# Side-chain replacements in a minibinder against chorismate mutase

Our target was chorismate mutase from Streptomyces.

Target sequence: MTRQTLSHTVLTPPADAESVIAGLRGSIDVLDAQILELLERRRGLSASVQRARISSGGRRTELGRENVVIKRYADRLGRPGGTMAMALLEFCRGATAPGVLGAPGSGP

Starting binder: SNKGYSGEYVEVILDGDIVTLKMKLVVDGRVKFFYDPEYPAEDIEELESDIDEYLNIYIELVESPKGKKLLKKMLKSFRKQIKKAKKEYYQ

Every structure and binding outcome here came from prediction, and none from experiment.

## 1. F34V, Y39F and L61I

Together, F34V, Y39F and L61I ranked about level with the starting binder, which remained the template, meaning our best design so far. In a shifted pose, the binder's Phe39 lacked the tyrosine's hydrogen bond to target Thr61 and its contact with Arg59. Binder Ile61 kept target Gly82 but traded Arg79 and Met86 for Thr83.

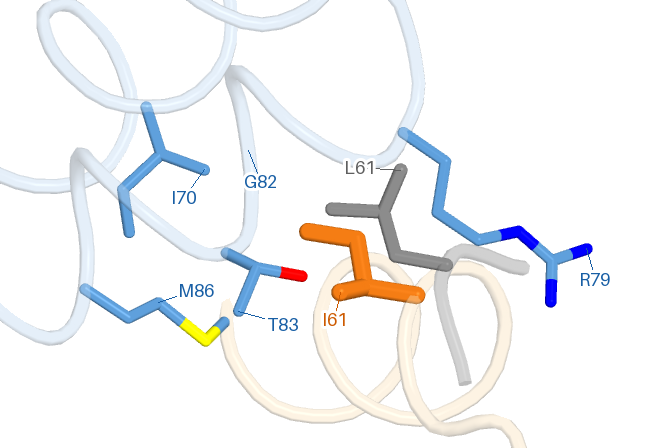
L61I near target Gly82, Thr83 and Met86, with the old side chain gray, the new one orange and target residues blue. The close-ups each come from a single predicted structure, whose polar contacts are dashed; only those that persist from model to model count as bonds in the text.

## 2. L61Y

With L61Y, the binder was predicted to bind more tightly and became the template. The tyrosine kept leucine's contacts with target Arg79, Gly82 and Met86, reached Ile70 and Ala74, and added a backbone hydrogen bond to Thr83. Its larger ring probably filled this helical surface more completely.

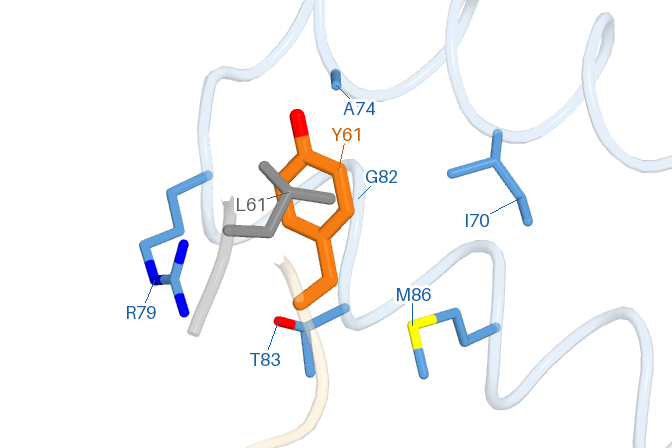
L61Y among target Ile70, Ala74, Arg79 and Gly82.

## 3. Y61S

Y61S ranked far worse, and the binder could no longer be placed reliably on the target. Serine retained a hydroxyl but was presumably much too short to span the distance from target Ile70 to Gly82.

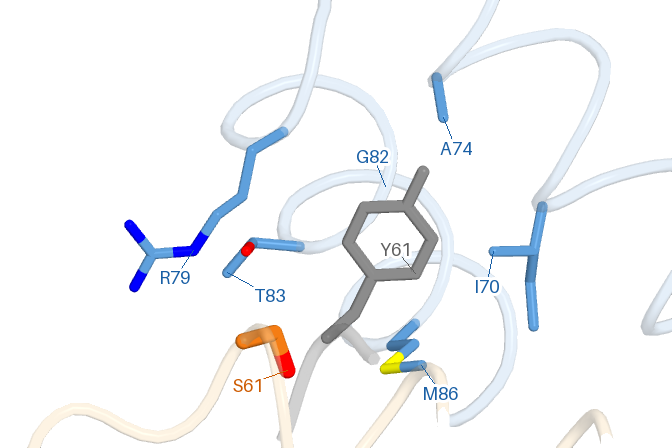
Y61S with target Ile70, Ala74 and Gly82.

## 4. F34R, E46R and E48D

The combination of F34R, E46R and E48D was inferior by the score. Binder Arg46 gave up glutamate's salt bridge to target Arg60, while binder Arg34 gained a backbone hydrogen bond to target Arg93. Position 48 made no lasting contact either way. Binder Lys32 also lost its links to target Glu90 and Arg93, and no single replacement could be blamed.

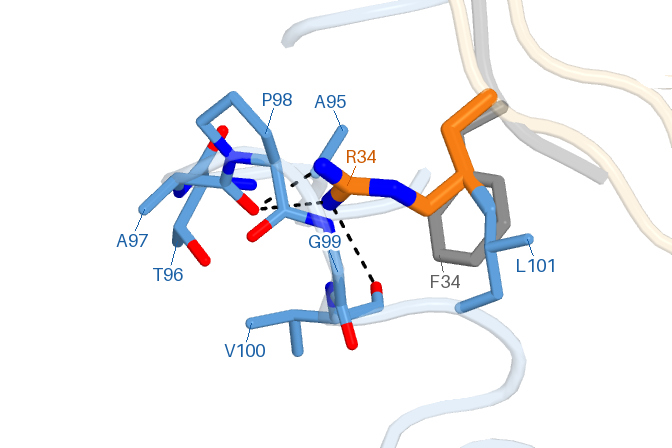
F34R near target Ala95 through Leu101, with the old binder laid onto the new pose.

## 5. Y54S

Y54S was expected to reduce affinity. The tyrosine had rested against target Leu63, Glu66 and Asn67 and hydrogen-bonded to Glu66, whereas serine offered only a hydrogen bond to Asn67. The pose moved and other contacts fell away, suggesting that the ring helped seat the binder's first helix.

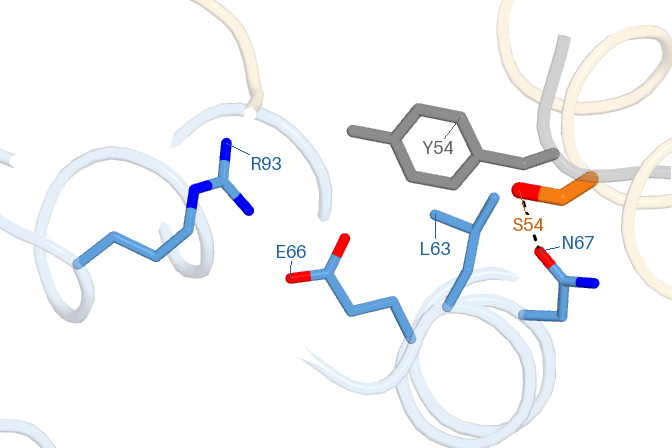
Y54S beside target Leu63, Glu66 and Asn67.

## 6. F34R

On its own, F34R left the ranking essentially unchanged. This third-strand phenylalanine had only grazed target Ser106 and Gly107, and arginine found no steady partner. The setback in design 4 therefore probably involved its other replacements.

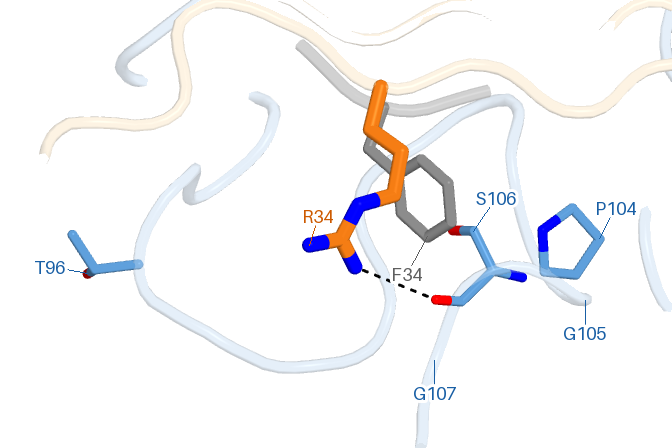
F34R near target Pro104, Ser106 and Gly107.

## 7. I57L

I57L was far superior by the score and was carried forward. Both side chains lay against target Asn67, Ile70 and Lys71, so the contacts did not explain the gain. Leucine generally suits a helix better than beta-branched isoleucine, and it may also have fitted more snugly.

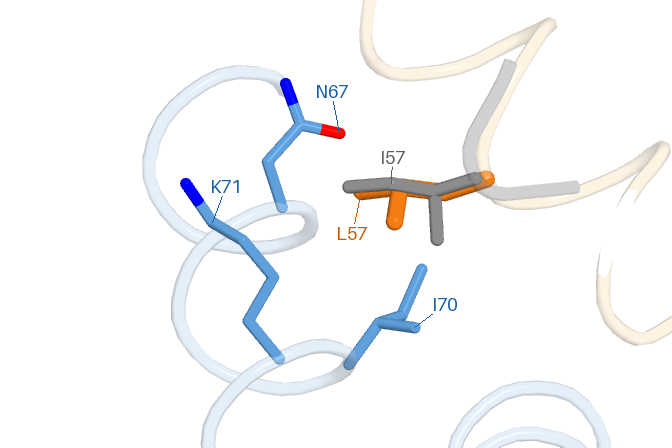
I57L against target Asn67, Ile70 and Lys71.

## 8. D50T

The D50T design was predicted to bind about as tightly as the template. Threonine preserved the first helix's backbone hydrogen bond to target Asn67 and added contact with Leu63, to no evident benefit.

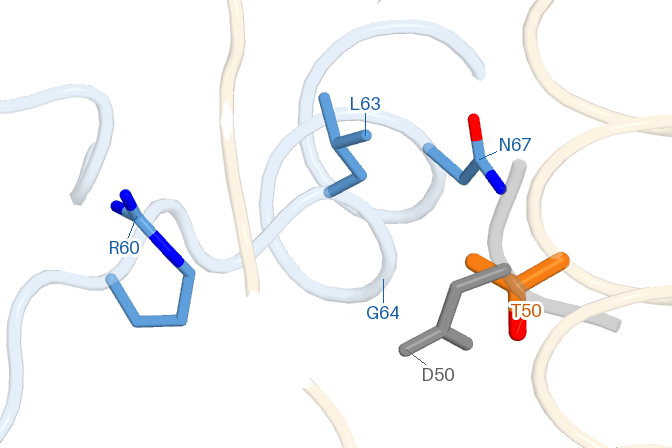
D50T beside target Leu63, Gly64 and Asn67.

## 9. F33D

Weaker binding was predicted for F33D. On the third strand, aspartate formed a salt bridge with target Arg93, which phenylalanine had merely brushed. But the pose shifted, and neighboring binder Lys32 lost its bonds to target Glu90 and Arg93. The new charge pair apparently could not repay that disruption.

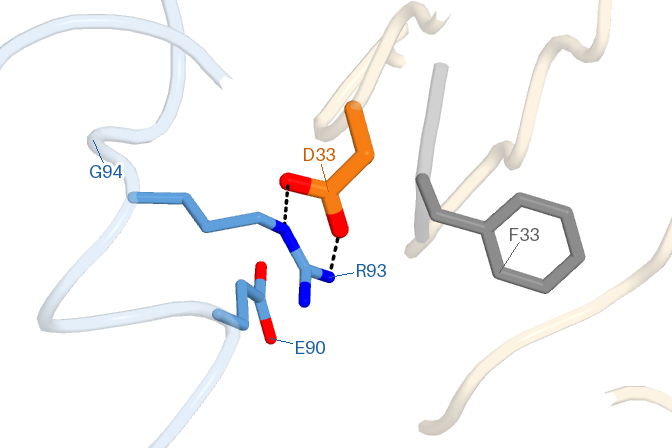
F33D near target Glu90, Arg93 and Gly94.

## 10. Y39D, E53N and Y61N

The design carrying Y39D, E53N and Y61N ranked far worse and gave no trustworthy pose. In the template, Tyr39 had met target Arg59 and Arg60, binder Glu53 had paired with target Lys71, and binder Tyr61 had covered the patch around target Ala74. Losing that last ring was a plausible cause, given design 3, but was not isolated here.

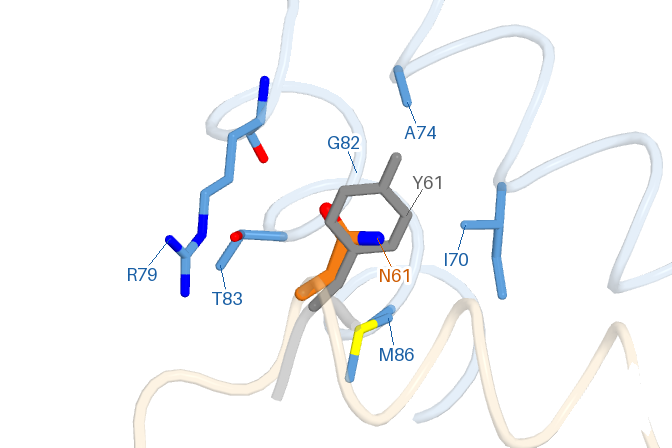
Y61N with target Ile70, Ala74 and Arg79.

## 11. Y61M

Y61M was expected to reduce affinity sharply. Methionine still touched target Arg79 and Gly82 and picked up Met86, but missed Ile70 and Ala74. Binder Glu60 also lost its salt bridge to target Arg79. A flexible hydrophobic chain seemed a poor substitute for the broad ring.

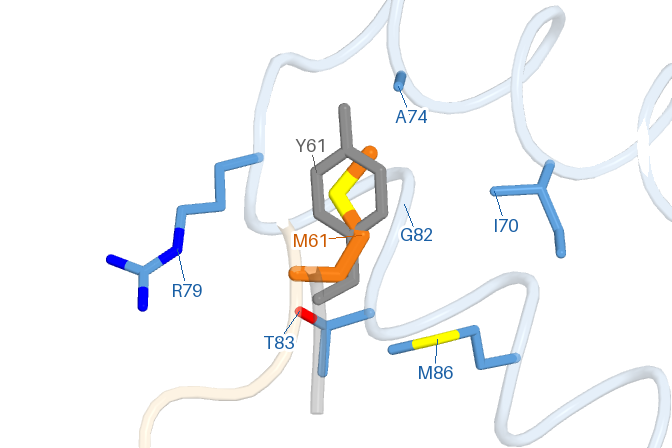
Y61M among target Ile70, Ala74, Arg79 and Met86.

## 12. Y54W

Y54W tied roughly with the template. Tryptophan maintained contact with target Leu63 and Asn67 and hydrogen-bonded to Glu66. Set beside the serine result, this suggested that either large aromatic could serve here.

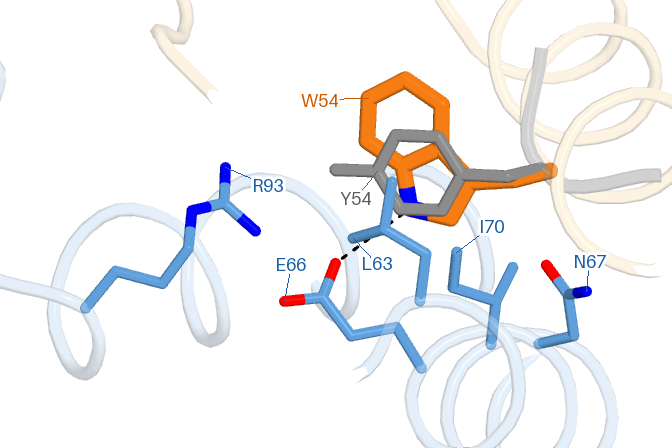
Y54W beside target Leu63, Glu66 and Asn67.

## 13. E38R

Little change in affinity was expected from E38R. Glutamate on the fourth strand had skimmed target Gly57, and arginine only skimmed Arg59, so the position was probably too peripheral for charge to matter.

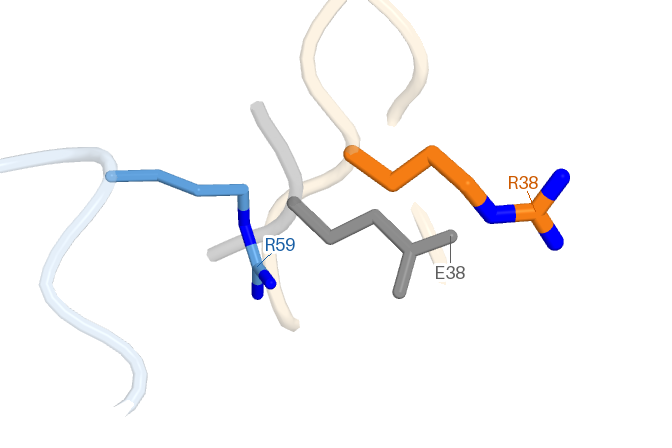
E38R near target Arg59.

## 14. F34E, D52E and Y58W

Combining F34E, D52E and Y58W made no clear difference by the score, and the template stood. Binder positions 34 and 52 lacked steady contacts before and after. At position 58, tryptophan leaned on target Met86 as tyrosine had, apparently doing the same job.

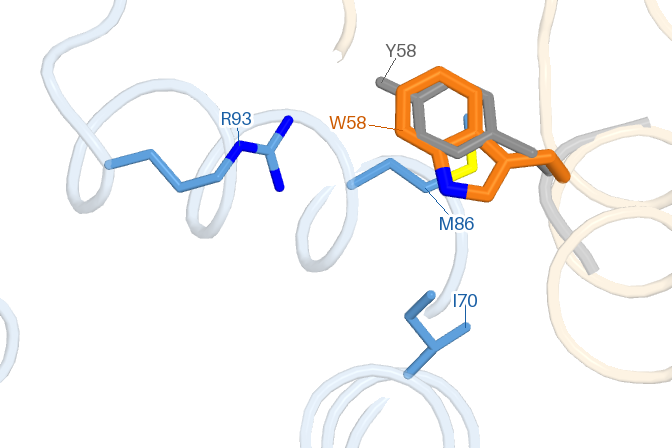
Y58W with target Ile70, Met86 and Arg93.

## 15. F34E, Y35T and V62I

F34E, Y35T and V62I together ranked better, and all three entered the template. Binder Thr35 surrendered tyrosine's hydrogen bonds to target Glu66 and Arg93 and, like binder Glu34, touched the target only lightly. In the loop after the first helix, Ile62 met target Met86 as valine had. The extra bulk may have helped, but the contacts did not account for the gain or single out a replacement.

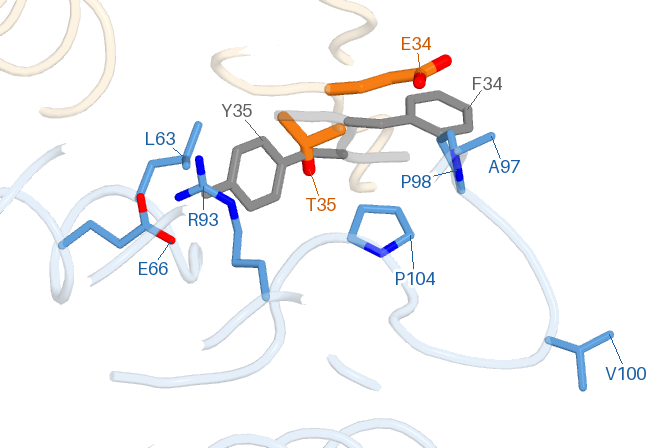
Y35T and F34E near target Leu63, Glu66, Arg93 and Pro104.

## 16. D50T

On this template, D50T again ranked about the same. Threonine exchanged contact with target Gly64 for Leu63 and kept the backbone hydrogen bond to Asn67, a bond that either residue could supply.

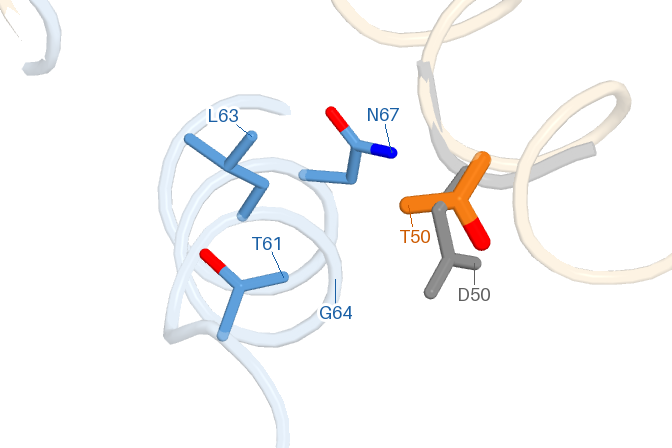
D50T among target Thr61, Leu63, Gly64 and Asn67.

## 17. E42D, E53Q and Y58K

With E42D, E53Q and Y58K, the binder was predicted to bind far more weakly. Loop position 42 had no steady contact either way. Binder Gln53 held target Asn67 but lost the salt bridge to Lys71. Binder Lys58 lost contact with target Ile70 and brought a positive charge near Arg93. The pose shifted, and either helix replacement could have contributed.

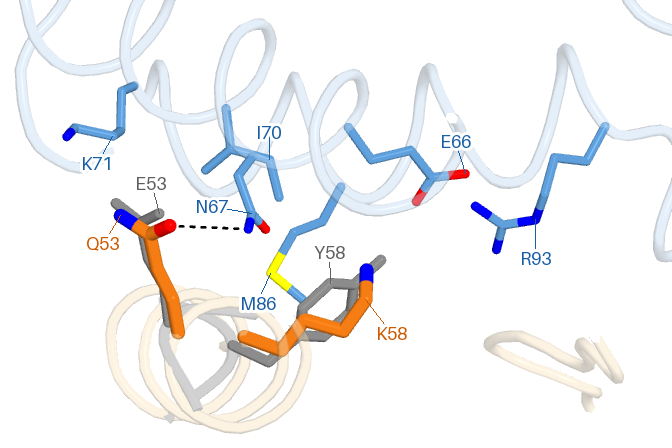
Y58K and E53Q near target Asn67, Ile70, Lys71 and Arg93.

## 18. E53K

E53K proved inferior by the score. Glutamate had hydrogen-bonded to target Asn67 and formed a salt bridge with Lys71, whereas lysine scarcely reached Asn67. Facing a target lysine, this helix position appeared to prefer a negative charge.

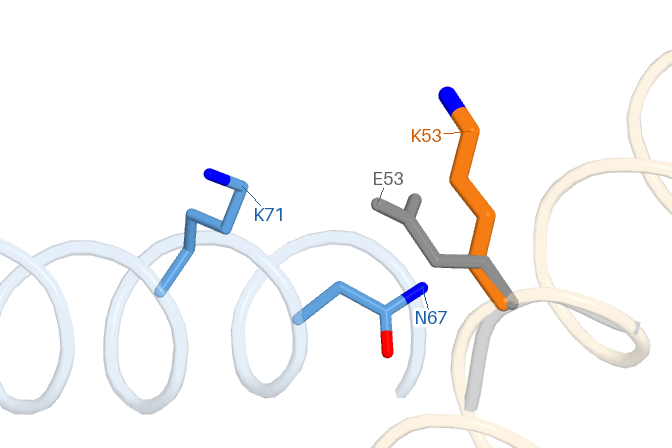
E53K beside target Asn67 and Lys71.

## 19. E46K, D50T and D52E

Predicted affinity hardly moved with E46K, D50T and D52E, so the template stayed. Binder Lys46 turned a salt bridge with target Arg60 into a meeting of like charges, binder Thr50 again touched target Leu63, and position 52 remained without a partner. Unless the other replacements compensated, that bridge mattered little.

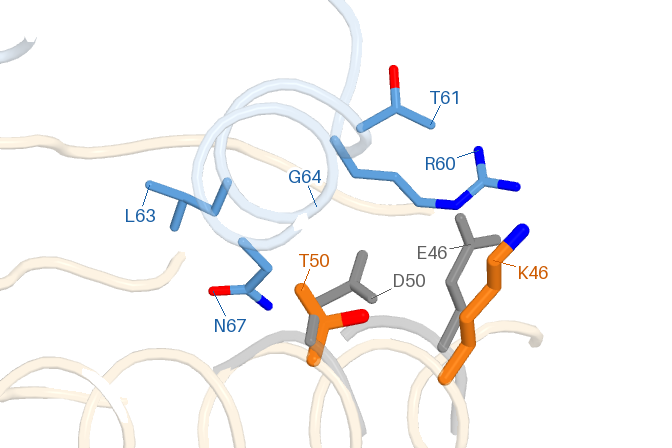
D50T and E46K near target Arg60, Leu63 and Asn67.

## What this target wanted

The best overall was design 15, which carried F34E, Y35T, I57L, L61Y and V62I. It ranked far better than the start, and its interface was predicted with confidence.

Final binder: SNKGYSGEYVEVILDGDIVTLKMKLVVDGRVKFETDPEYPAEDIEELESDIDEYLNLYIEYIESPKGKKLLKKMLKSFRKQIKKAKKEYYQ

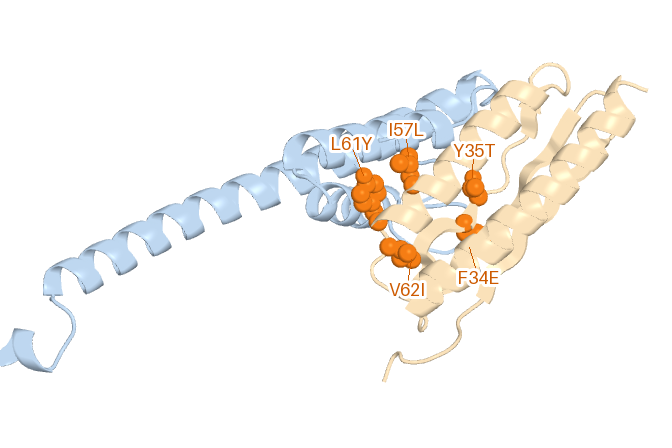
The whole final complex, with the target pale blue, the binder pale orange and side chains that differ from the start as orange spheres.

The predictions favored an interface carried by the binder's first helix. Its clearest preferences were Tyr61, reaching target Ile70 and Ala74, and binder Leu57, lying against target Asn67, Ile70 and Lys71. Tyrosine or tryptophan suited binder position 54, over target Leu63, and position 58, over target Met86. A hydrophobic residue at binder position 62 extended that cover, while binder Glu53 complemented target Lys71.

They argued against small polar residues or methionine at binder position 61, serine at 54, lysine at 53, aspartate at 33 and, less certainly, lysine at 58. Positions 34, 38, 50 and 52 seemed tolerant of the replacements tried. Above all, the predictions favored broad, well-fitted nonpolar side chains against the target's helices, with an acidic partner for its Lys71.